# Designing a minibinder against an oxidized purine nucleoside triphosphate hydrolase

A phenylalanine on a β-strand marks this site, offering a binder both a backbone to pair with and a ring to lean on. It belongs to the target, oxidized purine nucleoside triphosphate hydrolase from Candidatus Sungbacteria. All structures and outcomes here are computed predictions, and none has been tested by experiment.

Target sequence: MDLSTHYTLCIVVDGGRVLLGEKKTGWGQGDWNAFGGRVEAGESNEQAMSRELFEEVGLRAVLSRPCGKIIGDFQPSGEQATVHLYIVSAFAGEPHESDEMRPQWFSADNLPLDRMWKGDRLWFQGVIAGKSVYGHIHYADEREFISSNLTWVDK

Starting binder, 64 residues: NAVRISQEDYDKLAATPEFDAMREEKREIMRRAIEEGLDIDAGVEEAKGVIRALYASYGLEPLR

This is the structural model for those sequences.
């Protein structure tokens, strides 16, 4: 029944700041992203989130919480990506640049929106303000935003 | 603000049974907050408190 590839994204927060990584290579090079990747066979979502955070910027998540689930529907291919979202608010280590990402802290009031995945712009602010988000974002196969249907839980 | 821990202090505690106990306690705090529809922000602050208490019991202070 699950026809989607599963991914995690985690947003590391500290006060009014968020840590993002500038993608250094591959698809989306030059964009600023949260940290994450594909959930591998045998991993829970939380395990994948923690592994990717360490691999990409060298941080150990110590406290995380889920803050949403967004399904990306791509057309005409029909592919789906299910993204499990987390906030990390306790962590160990200092952010380090990896082969994949260059980390930088941004004020939550001054996110680099023009260099972020267009679908991410729809939910980033709400999630860092403490809400949880669920739903679908519809894309053309080349990352072009088409539409969305998102539900917010305000807690 | 986040609880920030030096890599050195993390390495000292990460393999201890006390760290495992802390991990389970904060996981339960967060589970209750989410599943019972409680104040998530309060749950986060309580979980941070558990983390800080662990470090204090070893005479260590988080970076923040």
């Amino acid at each position: 029944m699950d026809l989607s590839t599963h991914y995690t994204l985690c947003i590391v927060v500290d006060g009014g700041r968020v840590l993002l990584g500038e993608k250094k290579t591959g698809w989306g090079q030059g964009d600023w992203n949260a940290f994450g990747g594909r959930v591998e066979a045998g991993e829970s979502n939380e395990q994948a989130m923690s592994r990717e955070l360490f691999e990409e910027v060298g941080l150990r998540a110590v406290l995380s919480r889920p803050c949403g689930k967004i399904i990306g529907d791509f057309q005409p291919s029909g592919e789906q990506a299910t993204v499990h979202l987390y906030i990390v608010s306790a962590f160990a280590g200092e952010p380090h640049e990896s082969d994949e990402m260059r980390p930088q802290w941004f004020s939550a009031d001054n996110l680099p929106l023009d260099r972020m995945w267009k679908g991410d712009r729809l939910w980033f602010q709400g999630v860092i303000a403490g809400k949880s988000v669920y739903g679908h974002i519809h894309y053309a196969d080349e990352r072009e935003f088409i539409s969305s249907n998102l539900t917010w839980v305000d807690k | 603000n986040a609880v920030r821990i030096s890599q050195e202090d993390y390495d000292k505690l990460a393999a201890t049974p006390e760290f495992d106990a802390m991990r389970e306690e904060k996981r339960e705090i967060m589970r209750r907050a989410i599943e019972e529809g409680l104040d998530i922000d309060a749950g986060v602050e309580e979980a941070k408190g558990v983390i800080r208490a662990l470090y204090a019991s070893y005479g260590l202070e988080p970076l923040r």

Binder residues V3 and I5, on a short strand, form backbone hydrogen bonds with target S89, F91 and G93. Between them, R4 makes salt bridges to target D14 and E94. The binder's helices cover target V62, L63, R65 and P66. Each design applies its swaps to the best design so far.

## Design 1: V3A and A47M

Together, V3A and A47M are expected to hurt badly. Binder V3 rests against target A90, and A47, in the third helix, against target L63. The variant has no reliable predicted placement. Alanine may leave a gap or methionine may crowd the interface, but their effects cannot be separated. Neither is kept.

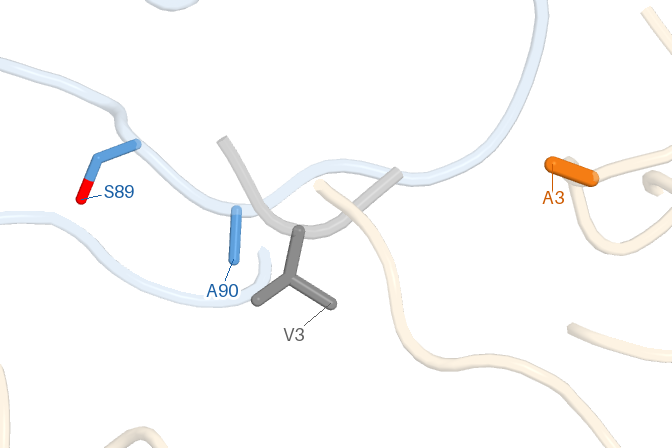
V3A overlaid on the earlier pose, with the old side chain gray, the new one orange and target S89 and A90 blue. In every panel, a dashed line is a polar contact in that particular model; the text counts only contacts that most of the models share.

## Design 2: N1H and R4V

The pair N1H and R4V is expected to hurt severely. The binder's terminal N1 only grazes target D14 and G15, whereas R4 makes salt bridges and lies against target F91. No convincing complex emerges. Losing arginine's charge is a plausible cause, though histidine may contribute.

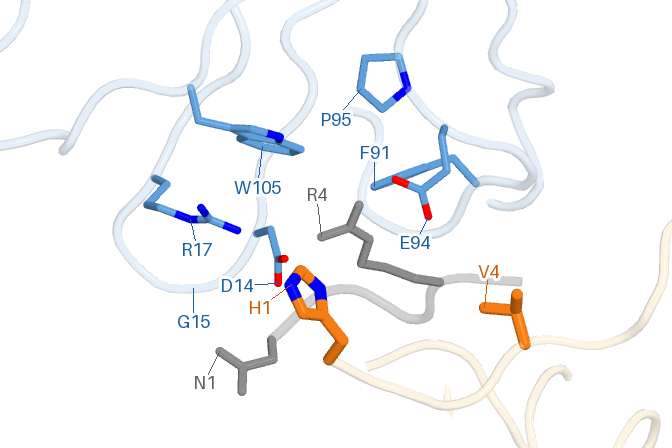
R4V and N1H overlaid on the earlier pose, near target D14, G15, F91 and E94.

## Design 3: R4I and R27K

Combining R4I with R27K is expected to hurt greatly. Binder R27, in the second helix, only brushes target E46, and lysine preserves its charge. Isoleucine cannot replace R4's salt bridges, which makes it the likelier reason the binder finds no clear position.

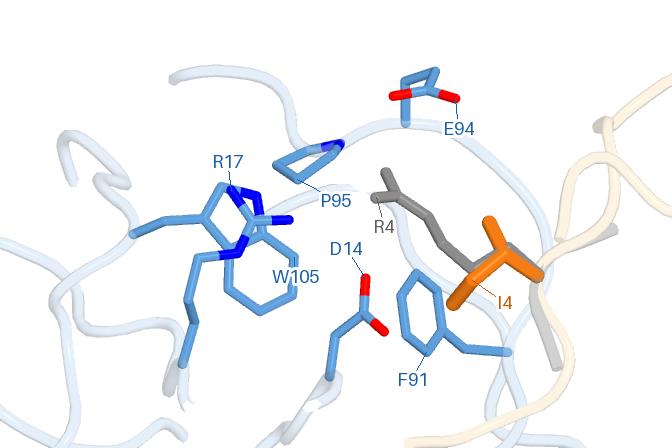
R4I superimposed on the earlier pose, beside target D14, F91 and E94.

## Design 4: I5F and L38D

I5F with L38D is expected to do considerable harm. Binder I5 fits against target V62 and A92, while L38 sits in a loop without lasting target contact. The variant's placement is uncertain. The ring may be too bulky, or aspartate may disturb the loop. The starting binder remains the best design so far.

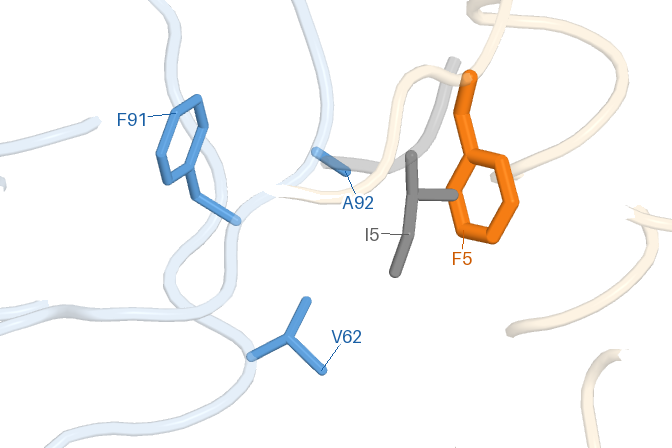
I5F overlaid on the earlier pose, with target V62, F91 and A92.

## Design 5: A21E

The swap A21E is expected to help. This position in the binder's second helix has no steady contact with the target as either alanine or glutamate, so contacts do not explain the gain. An effect on the binder's own helix is possible. A21E is carried forward.

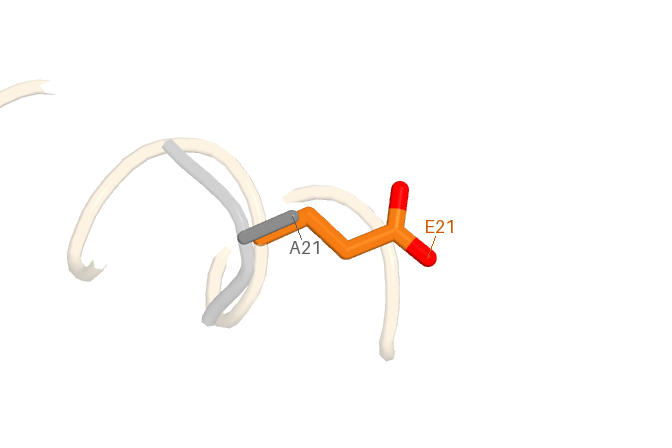
A21E, with no target residue close enough to be drawn.

## Design 6: N1I

On its own, N1I is expected to hurt sharply. The binder's asparagine merely skims target D14 and G15, yet with isoleucine there is no dependable docking. Such light contacts do not account for so large a loss, and N1 stays.

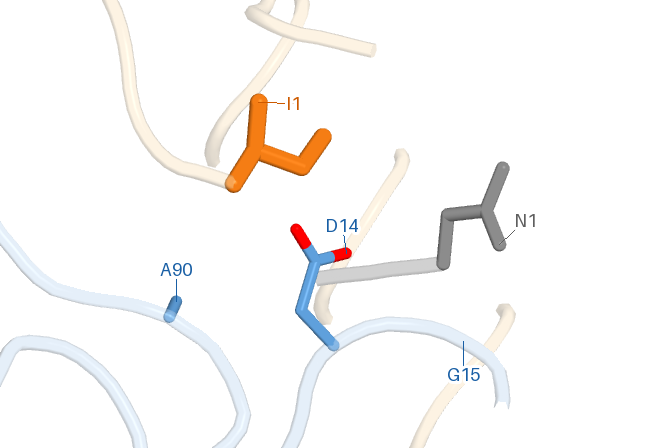
N1I superimposed on the earlier pose, near target D14, G15 and A90.

## Design 7: I51A

I51A is expected to hurt a great deal. From the binder's third helix, I51 presses on target V62, and the alanine variant cannot be placed with confidence. Alanine is probably too short to reach that hydrophobic surface or to support the binder's core around it.

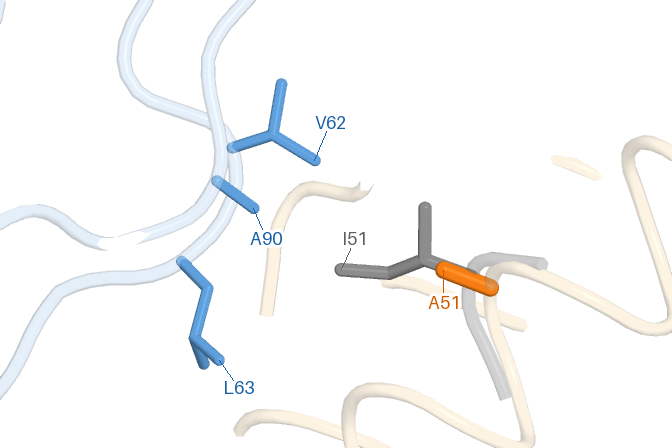
I51A overlaid on the earlier pose, facing target V62, L63 and A90.

## Design 8: I5M and K26V

Made together, I5M and K26V are expected to hurt heavily. Both original binder residues touch target V62, and K26, in the second helix, also hydrogen-bonds to its backbone. No trustworthy arrangement is predicted afterward. A valine side chain cannot make that bond, and flexible methionine may suit the strand less well, so either could be responsible.

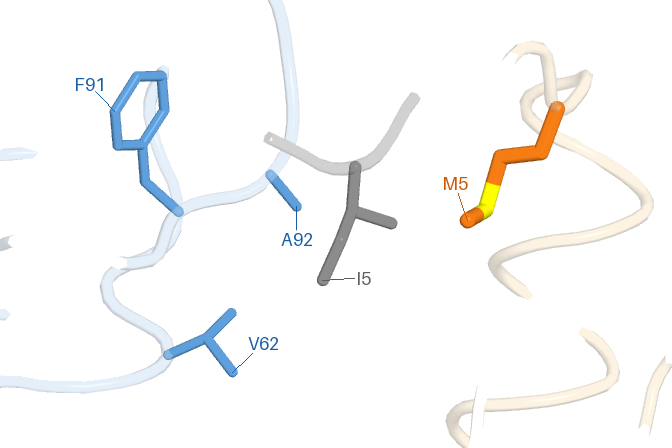
I5M superimposed on the earlier pose, beside target V62, F91 and A92.

## Design 9: K48F

K48F is expected to hurt substantially. Binder K48, in the third helix, lies against target S89. Phenylalanine keeps that contact and adds target L63, but binder A2 loses its contact with S89. The ring may unsettle the start of the strand pairing, so extra hydrophobic contact need not be a gain.

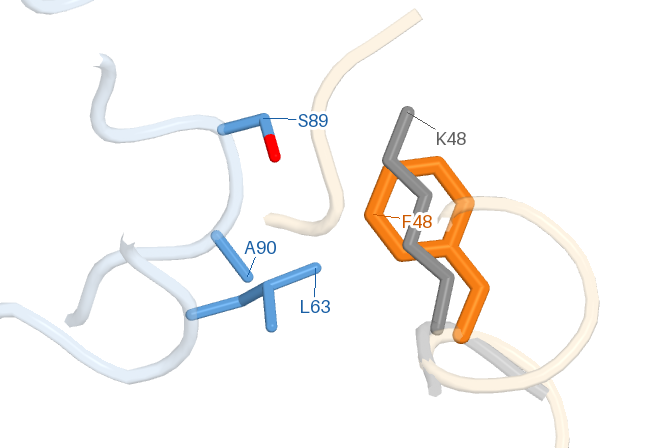
K48F with target L63, S89 and A90.

## Design 10: E18D and R23M

Together, E18D and R23M are expected to help. Both lie in the binder's second helix, where neither original residue steadily touches the target. D18 still does not, but M23 settles against target V62, and binder K26 gains contact with target L63. Better cover of this hydrophobic patch is a reasonable explanation, although neither swap is tested alone. Both join A21E in the best design so far.

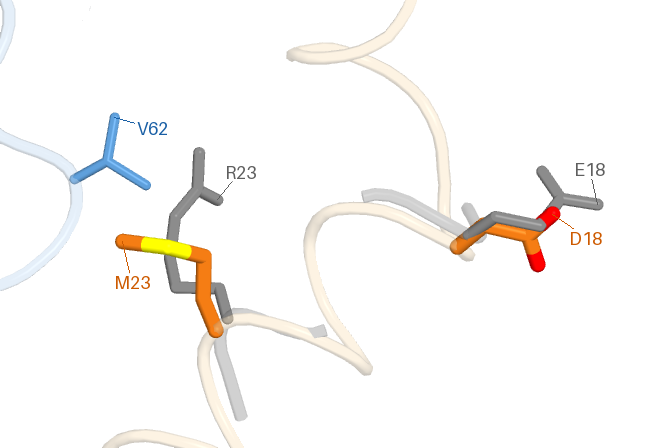
R23M and E18D, shown with target V62.

## Design 11: R4K

R4K is expected to make little difference. On the binder's strand, lysine retains the salt bridge to target D14 and the contact with F91, but loses the bridge to E94 and sits near the like charge of target R17. A long, positive side chain reaching D14 seems sufficient. With no clear gain, R4 stays.

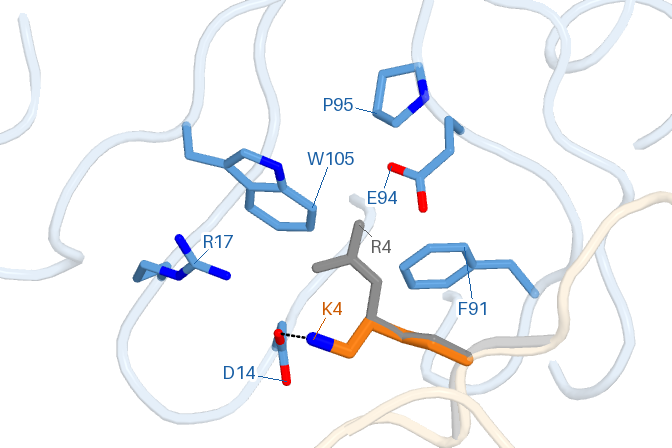
R4K among target D14, R17, F91 and E94.

## Design 12: I51V

Trimming the side chain with I51V is expected to hurt. Valine still meets target V62, as the binder's isoleucine does, but is one carbon smaller. Alongside the larger loss with alanine, this suggests that the position depends on filling its space.

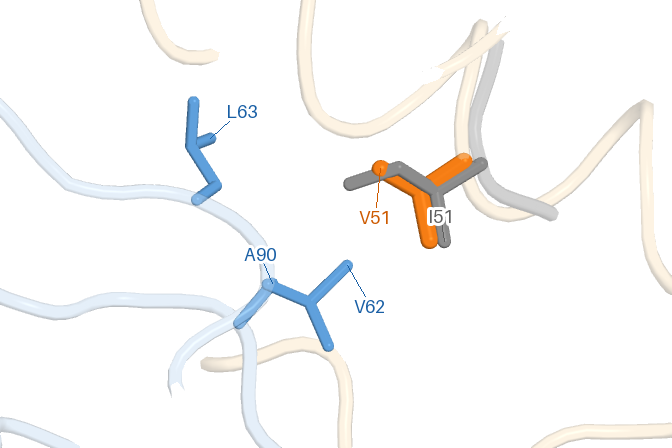
I51V beside target V62, L63 and A90.

## Design 13: Y10D

Y10D is expected to hurt badly. Y10, in the binder's first helix, spans target R60, V62 and A92. Aspartate forms a salt bridge with R60 and still touches A92, but gives up V62, while binder V44 picks up target R65. The new charge pair apparently cannot replace the ring's broad packing surface.

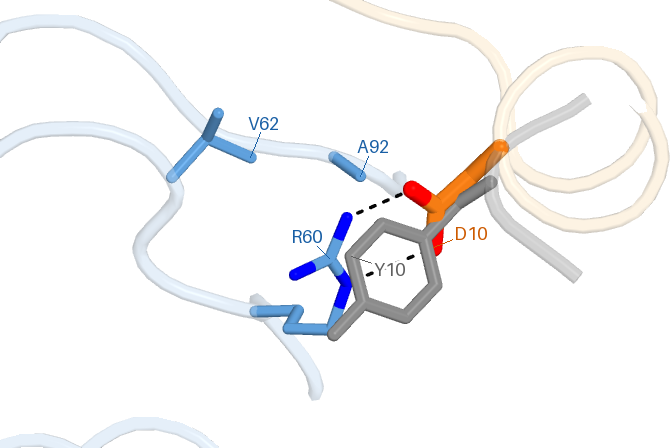
Y10D with target R60, V62 and A92.

## Design 14: R4V and K26V

Pairing R4V with K26V is expected to do severe harm. The binder adopts a different pose, with V4 against target E46 and V26 just grazing target A90. The salt bridges to target D14 and E94 are gone, as is the hydrogen bond to V62. These polar links may set the binder's orientation, though their separate roles are unresolved.

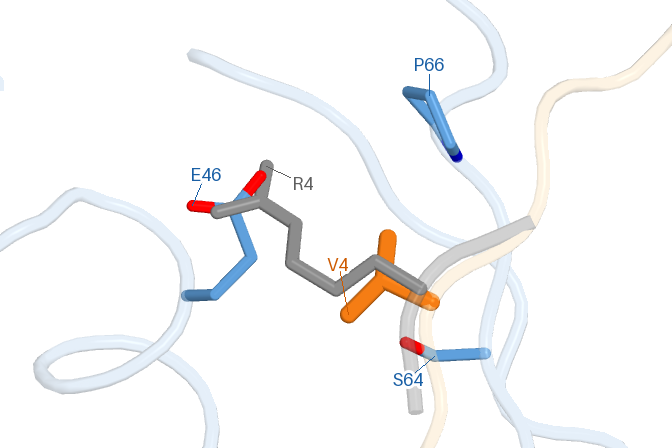
R4V with the old binder overlaid on the new pose, near target E46, S64 and P66.

## Design 15: A2V and I5V

A2V plus I5V is expected to hurt greatly. Binder A2, just before the strand, touches target D14, S89 and F91. Valine adds target V88 and A90 but loses the backbone hydrogen bond to D14. V5 preserves the strand pairing and the contact with target A92, while binder I51 and R64 gain packing against target L63 and D14, respectively. The lost hydrogen bond may outweigh these additions, but I5V could share the blame.

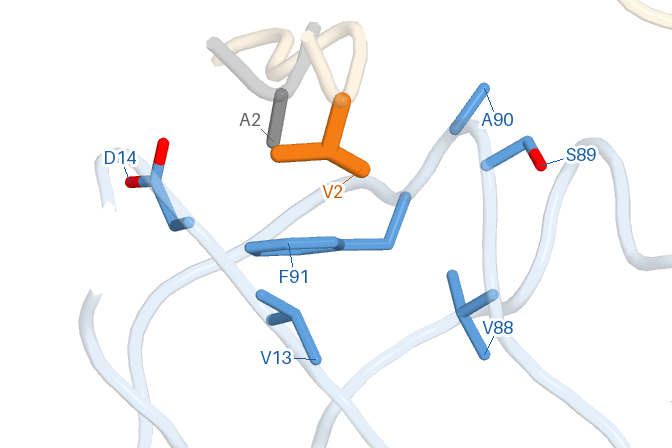
A2V among target D14, V88, S89, A90 and F91.

## Design 16: N1P

N1P is expected neither to help nor to hurt appreciably. At the binder's tip, proline brushes target D14 and G15 as lightly as asparagine does. The position therefore seems not to require a polar side chain, and the loss with isoleucine remains unexplained. The swap is not kept.

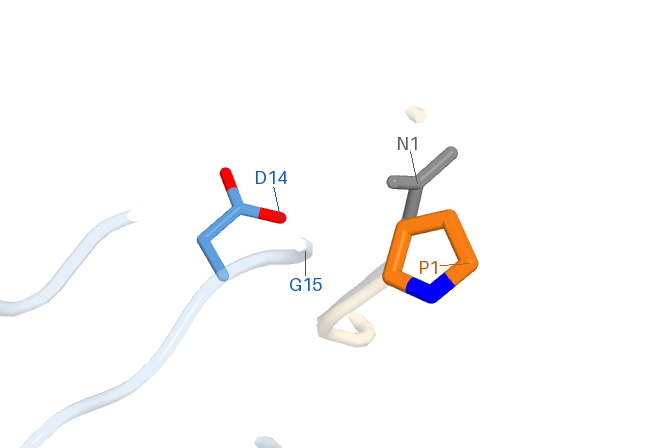
N1P near target D14 and G15.

## Design 17: K48N

The swap K48N is expected to hurt. In the best design so far, binder K48 lightly touches target L63 and S89, whereas asparagine skims L63 and A90. Binder A2 again loses contact with S89, as it does with K48F. Lysine may help keep the binder's N-terminal segment seated.

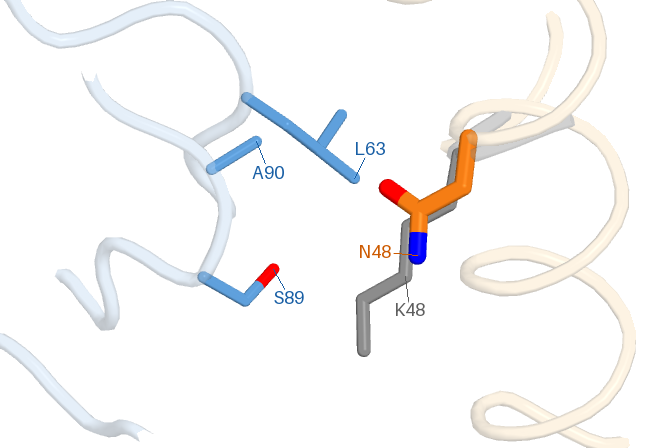
K48N beside target L63, S89 and A90.

## Design 18: V3W and R4L

In combination, V3W and R4L are expected to hurt severely. Binder V3 pairs with the target strand and rests on A90, while R4 engages target D14 and E94. The variant has no credible bound position. Tryptophan may not fit and leucine cannot form salt bridges, so both are suspects.

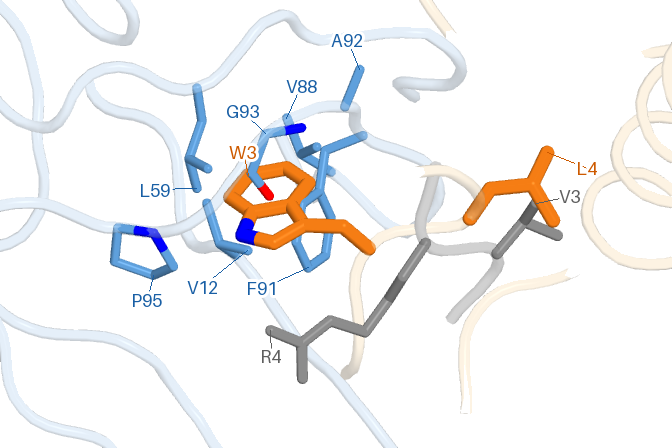
V3W and R4L overlaid on the earlier pose, near target V88, F91, A92 and G93.

## What this target wants from a binder

The overall best is design 10, which carries E18D, A21E and R23M and has a far better predicted interface than the starting binder.

Final sequence: NAVRISQEDYDKLAATPDFDEMMEEKREIMRRAIEEGLDIDAGVEEAKGVIRALYASYGLEPLR

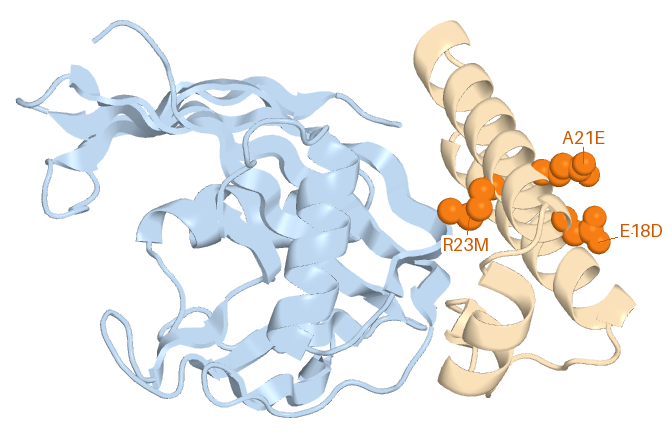
The final complex, with the target pale blue, the binder pale orange and the side chains changed by E18D, A21E and R23M as orange spheres.

The predictions favor a binder strand that pairs with target S89, F91 and G93 through V3 and I5, preceded by a small A2 whose backbone bonds to target D14. Binder position 4 does best with a long, positive side chain, either arginine or lysine. Every design with a hydrophobic residue there fares much worse, though each also carries another swap.

They also favor hydrophobic cover over target V62, supplied by the binder's aromatic Y10, full-sized I51 and flexible M23, with K26 bonding to the backbone of V62. Binder M30, I34, I40 and A47 extend the modelled interface across target L63, R65 and P66, although none is tested alone. Away from the contacts, glutamate is preferred to alanine at binder position 21.

The changes to avoid, by these predictions, are shrinking I51, trading the Y10 ring for aspartate, replacing K48 with phenylalanine or asparagine, and placing isoleucine at position 1. Added contacts tend not to pay when they come at the cost of existing ones along the target strand or at V62.